Target, an aldo/keto reductase from Actinomycetes (possibly one domain of it): MVGAVGAGMNQAAMLTRFVRRLDLDVVLCAGRYTLLDRSVLEELMPACAERGTSVVIGGVYNSGLLAGGTTYDYAPAPAAIRERVARLRRVCDRHGVPLAAAALRLPFGHPAVAGVLVGCRTPAEAENNAASFGREVPGALWTDLREEGLLDAAVPAPP
Starting binder, a 94-residue minibinder: GYYVRADVEQRRDKNGIFLIIKIELIDDDTGEIVLPVVLILNVDGPGKDLNKPPLVLLYEDEDGDPYAIEVEKDDDSDEDDYKVTVTLRKLPNN

The predicted pose of the binder on its target:
Amino acid sequence: MVGAVGAGMNQAAMLTRFVRRLDLDVVLCAGRYTLLDRSVLEELMPACAERGTSVVIGGVYNSGLLAGGTTYDYAPAPAAIRERVARLRRVCDRHGVPLAAAALRLPFGHPAVAGVLVGCRTPAEAENNAASFGREVPGALWTDLREEGLLDAAVPAPP
Amino acid sequence: GYYVRADVEQRRDKNGIFLIIKIELIDDDTGEIVLPVVLILNVDGPGKDLNKPPLVLLYEDEDGDPYAIEVEKDDDSDEDDYKVTVTLRKLPNN
């Protein structure tokens, strides 16, 4: 019985090989389905959709960057990344939506995604993350992201 | 050792039915919360039925001792009231 499979940056390709060879019920992939990185969509998600394997997405905030942090892989985020986050935040602000709330919702646009997992440092962070998911995200937000070149047309988004 | 505590909130919106599960691992000796985690599950989506098998989260404490946190939808759940059992099991060390 397989309940979950943890994945680093390199394991999406390995998870894809396992999904194609083993009838897995669920896999976990971290950090590859975010407002900044959708590389999970290249091979893993199509393979999971074809096989009926569900996906749990971790690392939706890119080491906290999308939740208000300033680090990226334990270092200061590069300028280009900081600028892209600022652009994402401005679109979210126009809709009254915190950036973290949009980050939590994005993966659920894909039919193979069964869930999102957020590791927290404190119980207060857990409460804040749970509350952030309670914020509805209007479809117009995703449309605006696409129009500004912040979300490719091929990326599924929630309605 | 440890014990697990979970708080489950069900939400319905335009995107589906979701369970927001706050899971806390508590140290028996100190009463401290050592692992707060939020698990958000879409229970009416096209994905696999999470009732079989249980969803398992793996945790290793500071001493290197491994544990499994198992999340399973109860048999008596329905669309209006999903119930979840969260259990903790110590795994064998190597």

The site on the target combined a strand, G115 to G119, with helical residues on either side of it, chiefly L104, R105 and F108 in one stretch and A126, A130 and F133 in another. Loops around P111 to A114, C120 to T122 and E136 to P138 completed it, with D25, V26, S54 and V56 further out. In the starting model, the binder's third strand ran alongside the target strand, and P36, V38, I40 and N42 formed backbone-to-backbone hydrogen bonds with C120, V118, V116 and A114. F18 and I20 on the second strand lay against F133, while D13 formed a salt bridge with R105. Structures and effects alike were computed, not measured: each effect was called from a structure prediction model's own score for the interface. Each candidate below was compared with the parent, meaning the best design up to that point.

The first candidate carried the mutations F18P, G47A and L57A. It ranked worse than the parent, which was kept. F18, on strand 2, had lain against target F108 and F133; P18 kept only F133. L57, on strand 4, had covered L117, and A57 reached nothing steadily. A47 merely grazed A114, where G47 had made no steady contact. The likely reason is lost hydrophobic surface at positions 18 and 57, though the two losses cannot be separated.

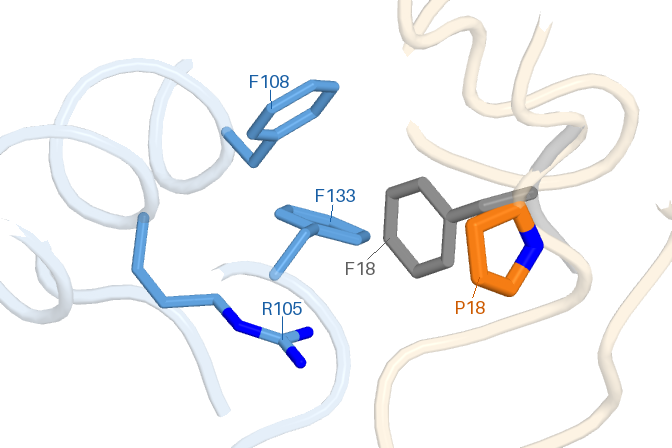
Close-up of F18P in the binder, with the old side chain in gray, the new one in orange and target residues R105, F108 and F133 in blue. Throughout, dashed lines are the polar contacts of just the one model drawn; the text follows the consensus of the predictions, so the two can differ.

The next candidate combined I20V on strand 2 with V56L on strand 4. The modelled interface was essentially unchanged, and the parent stayed in place. V20 still met A130 and F133, as I20 had, and residue 56 had no steady target contact before or after. Both mutations exchanged one aliphatic side chain for another, which probably explains the small effect.

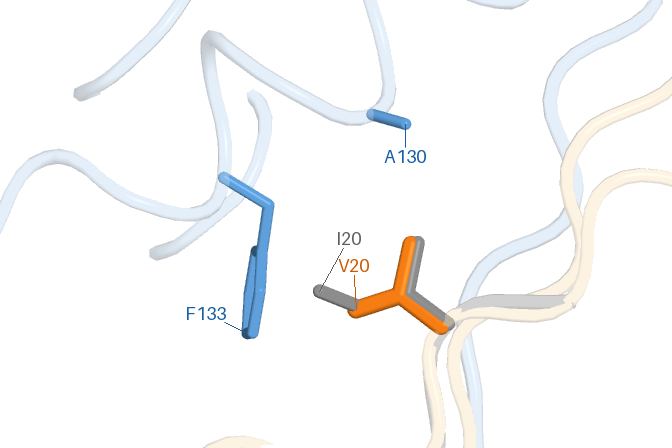
Close-up of I20V in the binder, with target residues A130 and F133.

L39D, in the middle of strand 3, was then tried with P53E, in a loop. Together they were predicted to destabilize the complex, so the parent was retained. L39 had rested on target L117, and D39 stayed in the same place but put a charge against that hydrophobic side chain. P53 had sat against D25; E53 brought a second negative charge close to it. Either mismatch could account for the decline, and the pair does not show which mattered more.

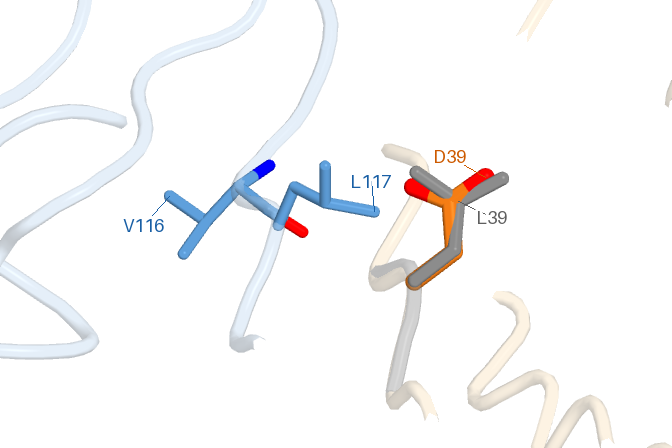
Close-up of L39D in the binder, with target residues V116 and L117.

The following candidate paired two loop mutations, N15E and P53K. Computed binding went up by a large margin, and this design became the new parent. N15 had made a hydrogen bond to target R105; E15 formed a salt bridge with it and also lay against P158 and P159. K53 kept P53's contact with D25 and added a salt bridge. Elsewhere, K48 gained hydrogen bonds to the backbone of P111 and V113, and L57 moved from L117 to V56. The simplest inference is that each new charge met its opposite on the target, although the two contributions were not separated.

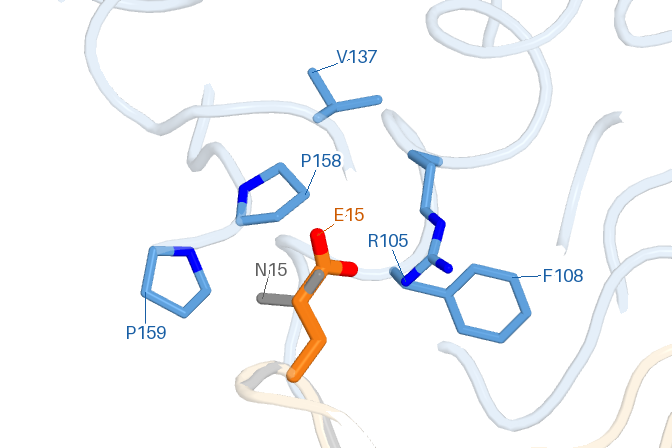
Close-up of N15E in the binder, with target residues R105, F108, V137, P158 and P159.

V38P on strand 3 was tested together with L55N on strand 4. The result was a severe predicted loss, and the parent was unchanged. V38 had paired with V118 through the backbone and covered A126, while L55 had rested on V26. The model placed neither P38 nor N55 with confidence, so their new contacts cannot be described. Proline is poorly suited to a paired strand, which may be much of the cause, but a polar asparagine in place of L55 could also have contributed.

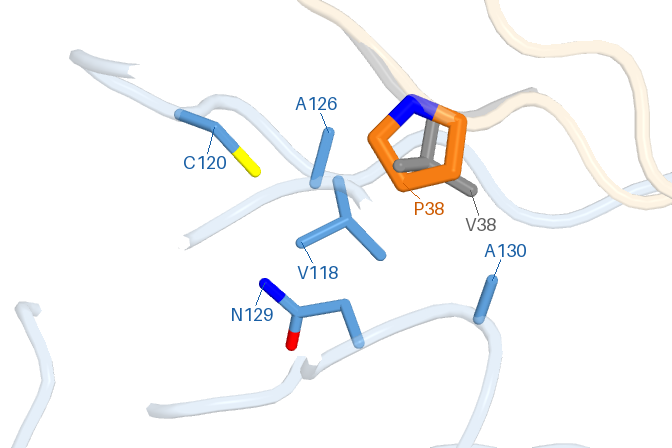
Close-up of V38P in the binder, with target residues V118, C120, A126, N129 and A130.

Another candidate joined E15D, L41E and L57I. It fell far behind the parent in silico and was set aside. D15 kept the salt bridge with R105 and the contact with P158 but lost P159. E41, like L41 before it, only skimmed A114 and G115. L57 had been seated against V26 and V56, whereas I57 had just a slight contact with L117. K48 also lost its hydrogen bonds to the backbone of P111 and V113. Aspartate's shorter side chain may explain the reduced reach at position 15, but the overall drop cannot be assigned to one mutation.

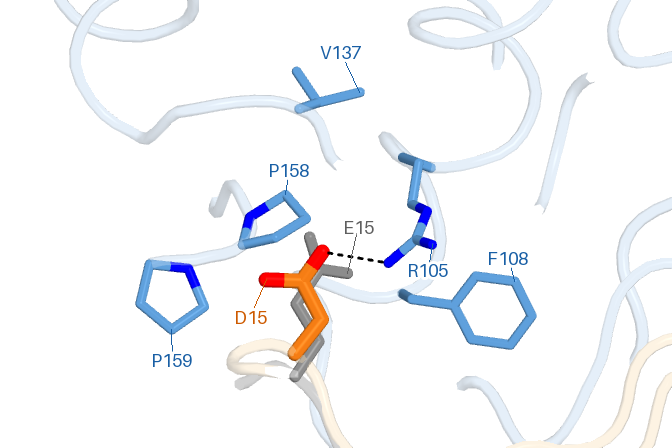
Close-up of E15D in the binder, with target residues R105, F108, V137, P158 and P159.

F18W was next combined with L41E. The modelled interface deteriorated sharply, and the parent held. W18 met F108 and F133 just as F18 had, and E41 again had only marginal contact with A114 and G115. K14 lost its hydrogen bond to the backbone of V137, and R11 exchanged one to G134 for one to A130. These shifts do not explain so large a fall. The charge at position 41 is a suspect, since it was also present in the previous candidate, but neither test isolated it.

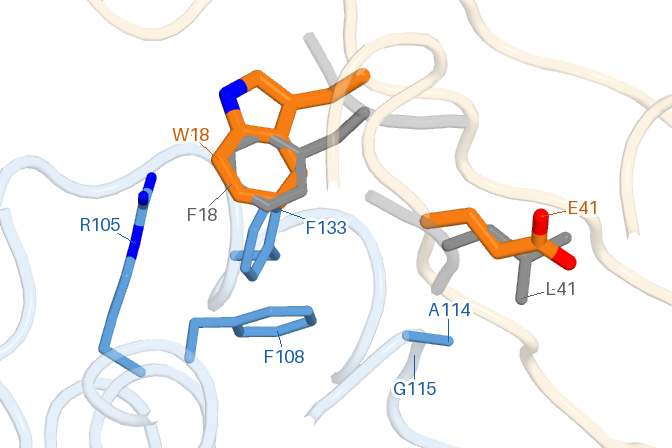
Close-up of F18W and L41E in the binder, with target residues R105, F108, A114, G115 and F133.

Three mutations came together in the next design: P36E and N42R on strand 3, and K48L in a loop. It outperformed the parent in silico and replaced it. E36 kept the backbone pairing with C120 and reached P123 and A126 as well as T122, while giving up R121. R42 preserved N42's pairing with A114 and its contact with F108, and its side chain added hydrogen bonds to the backbone of F108, H110 and V113. L48 lost K48's hydrogen bonds to the backbone of P111 and V113, keeping faint contact with S54 and A114. The longer, polar side chains at 36 and 42 probably outweighed that loss, though no single mutation can be credited.

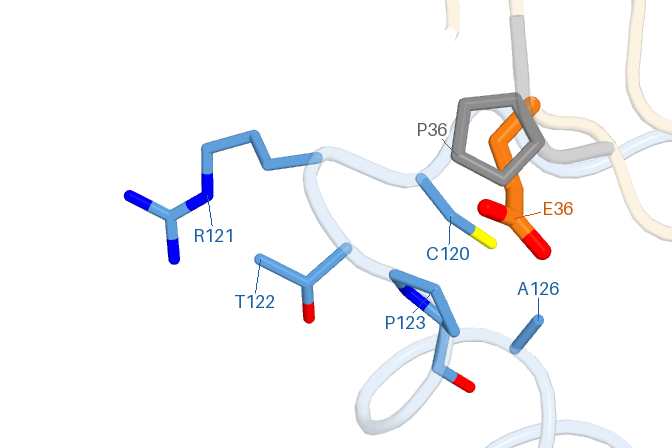
Close-up of P36E in the binder, with target residues C120, R121, T122, P123 and A126.

I20L and G47L made up the following candidate. It scored about level with the parent, which was not replaced. L20 kept A130 but lost F133. G47 had only grazed S54; L47 made a backbone hydrogen bond to S54 and covered P111, A112, V113 and A114. R42, meanwhile, lost its hydrogen bonds to the backbone of H110 and V113. The gains around position 47 may have been offset by these losses.

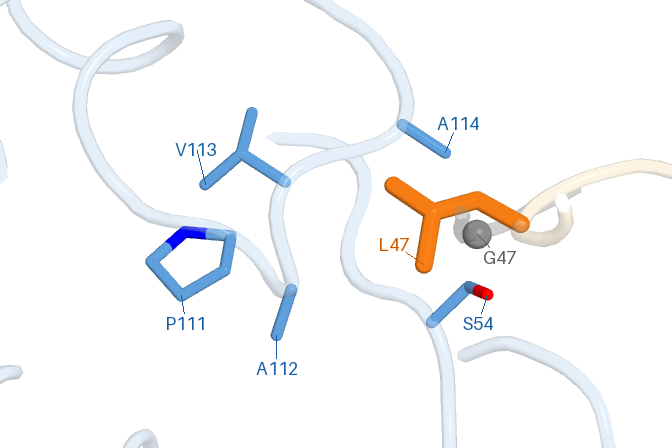
Close-up of G47L in the binder, with target residues S54, P111, A112, V113 and A114.

The next design carried I40L on strand 3 and G47A in the loop. It was predicted to stabilize the complex and became the parent. L40 kept the backbone pairing with V116 and the contacts with F108 and F133, and added L104 and V116. A47 made a backbone hydrogen bond to S54 and rested on A112, V113 and A114. These gains came even though R42 lost all three of its side-chain hydrogen bonds to the target backbone. More hydrophobic contact at both positions is the probable reason, with the shares unknown.

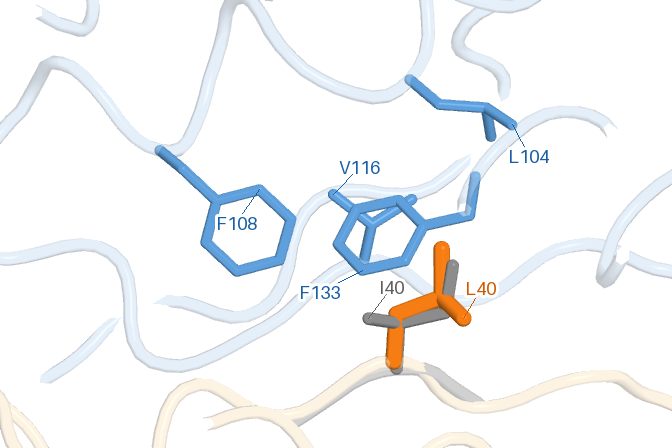
Close-up of I40L in the binder, with target residues L104, F108, V116 and F133.

E24A on strand 2 and V56I on strand 4 were tested as a pair. There was no meaningful predicted change, and the parent remained. E24 had touched P123 only lightly, and A24 had no steady contact; residue 56 brushed V26 both before and after. With so little contact at either position, a small effect is unsurprising.

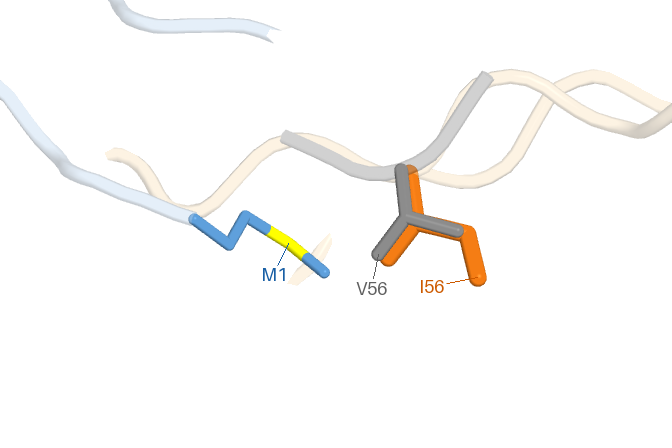
Close-up of V56I in the binder, with target residue M1.

E36D, V37Y and A47L were then introduced together. This candidate underperformed the parent, which was kept. D36 retained C120 but lost T122, P123 and A126. Y37 still met L117 and added G119. L47 exchanged the backbone hydrogen bond to S54, and the contacts with V113 and A114, for contacts with G52 and S54, keeping A112. R42 regained its three hydrogen bonds, evidently without making up the difference. Aspartate's shorter reach is a plausible contributor, but the trio leaves the cause open.

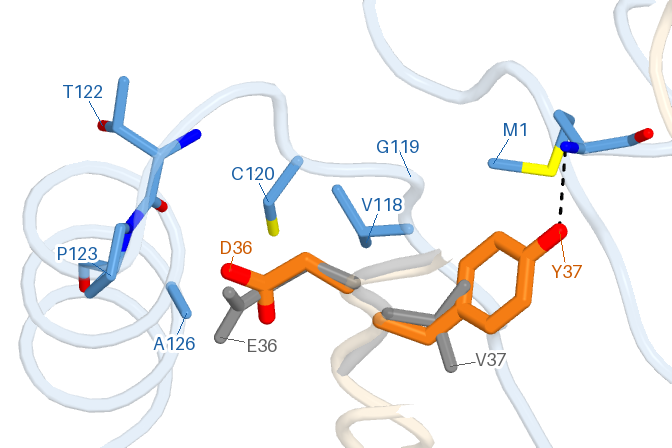
Close-up of E36D and V37Y in the binder, with target residues M1, V118, G119, C120, T122, P123 and A126.

V37A and L40V, both on strand 3, formed the next pair. Computed binding went down, and the parent stood. V37 had lain against L117, while A37 made only light contact with L117 to C120. V40 kept F108, F133 and the pairing with V116, but lost its side-chain contacts with L104 and V116. Both mutations made a hydrophobic side chain smaller, which fits the decline without dividing it between them.

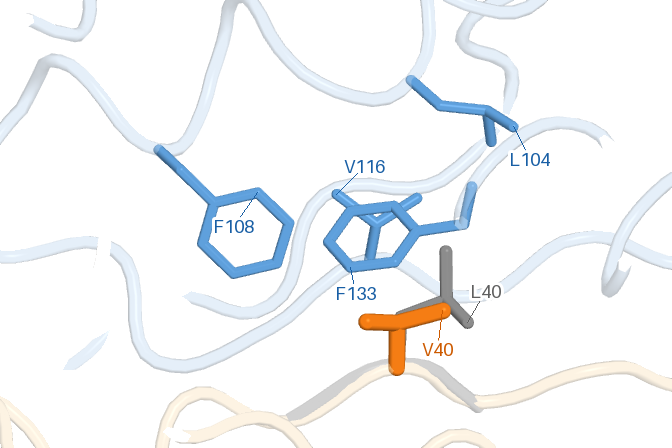
Close-up of L40V in the binder, with target residues L104, F108, V116 and F133.

R11F on strand 1, I20Q on strand 2 and A47L in the loop came next. The combination was predicted to destabilize the complex strongly, and the parent was kept. R11 had rested on G134, whereas F11 only grazed R105 and F133. Q20 held the same neighbors as I20, A130 and F133, but offered them a polar side chain. L47 kept the backbone hydrogen bond to S54 and added P111. F18 lost F133, and I33 lost P123. Polarity at position 20 may have contributed, but the three mutations were not separated.

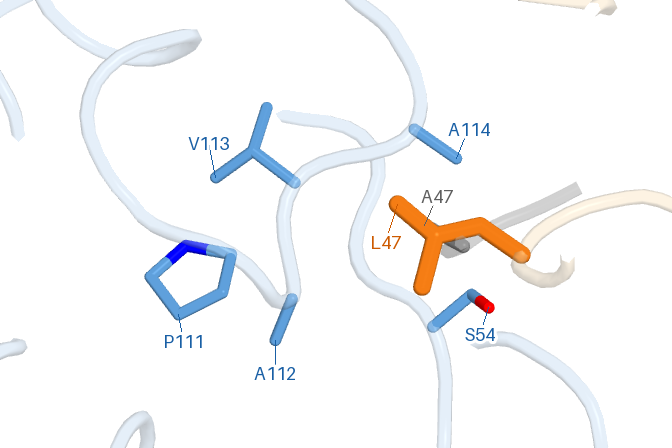
Close-up of A47L in the binder, with target residues S54, P111, A112, V113 and A114.

E24Q was finally paired with L48F. The two ranked level with the parent, which was left as it was. Q24 touched P123 as lightly as E24 had. L48 had skimmed A114, while F48 settled on S54. A47 lost its backbone hydrogen bond to S54, and K53 gained contact with D25. These small exchanges may have balanced out.

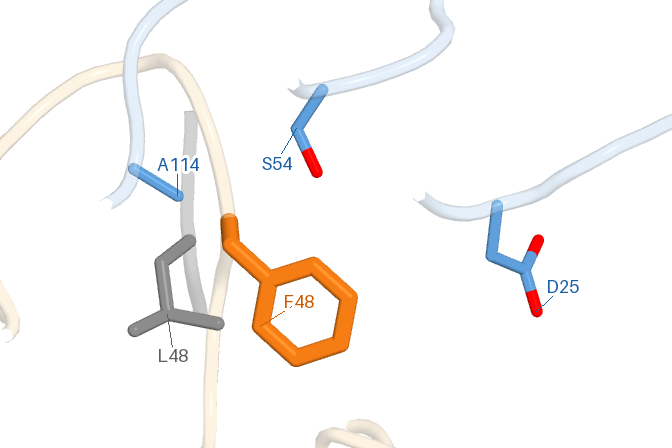
Close-up of L48F in the binder, with target residues D25, S54 and A114.

The best design overall was therefore the one that introduced I40L and G47A, on top of N15E, P53K, P36E, N42R and K48L. It ranked far better than the starting design, and its interface was modelled with confidence: GYYVRADVEQRRDKEGIFLIIKIELIDDDTGEIVLEVVLLLRVDGPALDLNKKPLVLLYEDEDGDPYAIEVEKDDDSDEDDYKVTVTLRKLPNN

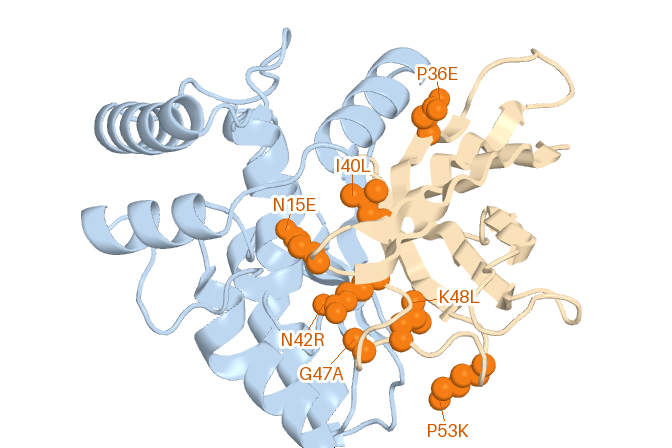
The whole final complex, with the target in pale blue, the binder in pale orange and the side chains that differ from the start as orange spheres.

For this target, the predictions favored a binder whose third strand paired with the strand from G115 to G119 and the residues flanking it. Position 38 needed a residue that can pair within a strand, and proline there accompanied a severe loss. Positions 37, 39 and 40 faced hydrophobic surface: valine at 37 and leucine at 39 and 40 belonged to the best design, while alanine or tyrosine at 37, aspartate at 39 and valine at 40 appeared only in weaker combinations. On strand 2, F18 and an aliphatic residue at 20 suited F133 and its neighbors; valine and leucine were tolerated at 20, but glutamine came with a large loss.

Charge was favored where the target offered its opposite. Glutamate at 15 faced R105, and lysine at 53 faced D25, where glutamate had been part of a losing pair. Glutamate at 36 also seemed preferable to aspartate, and alanine at 47 did well in the loop, though both readings rest on combined mutations. Positions 24 and 56 made little contact and tolerated change. The main things to avoid were proline in the pairing strand, charge against L117, negative charge beside D25 and, more tentatively, glutamate at position 41.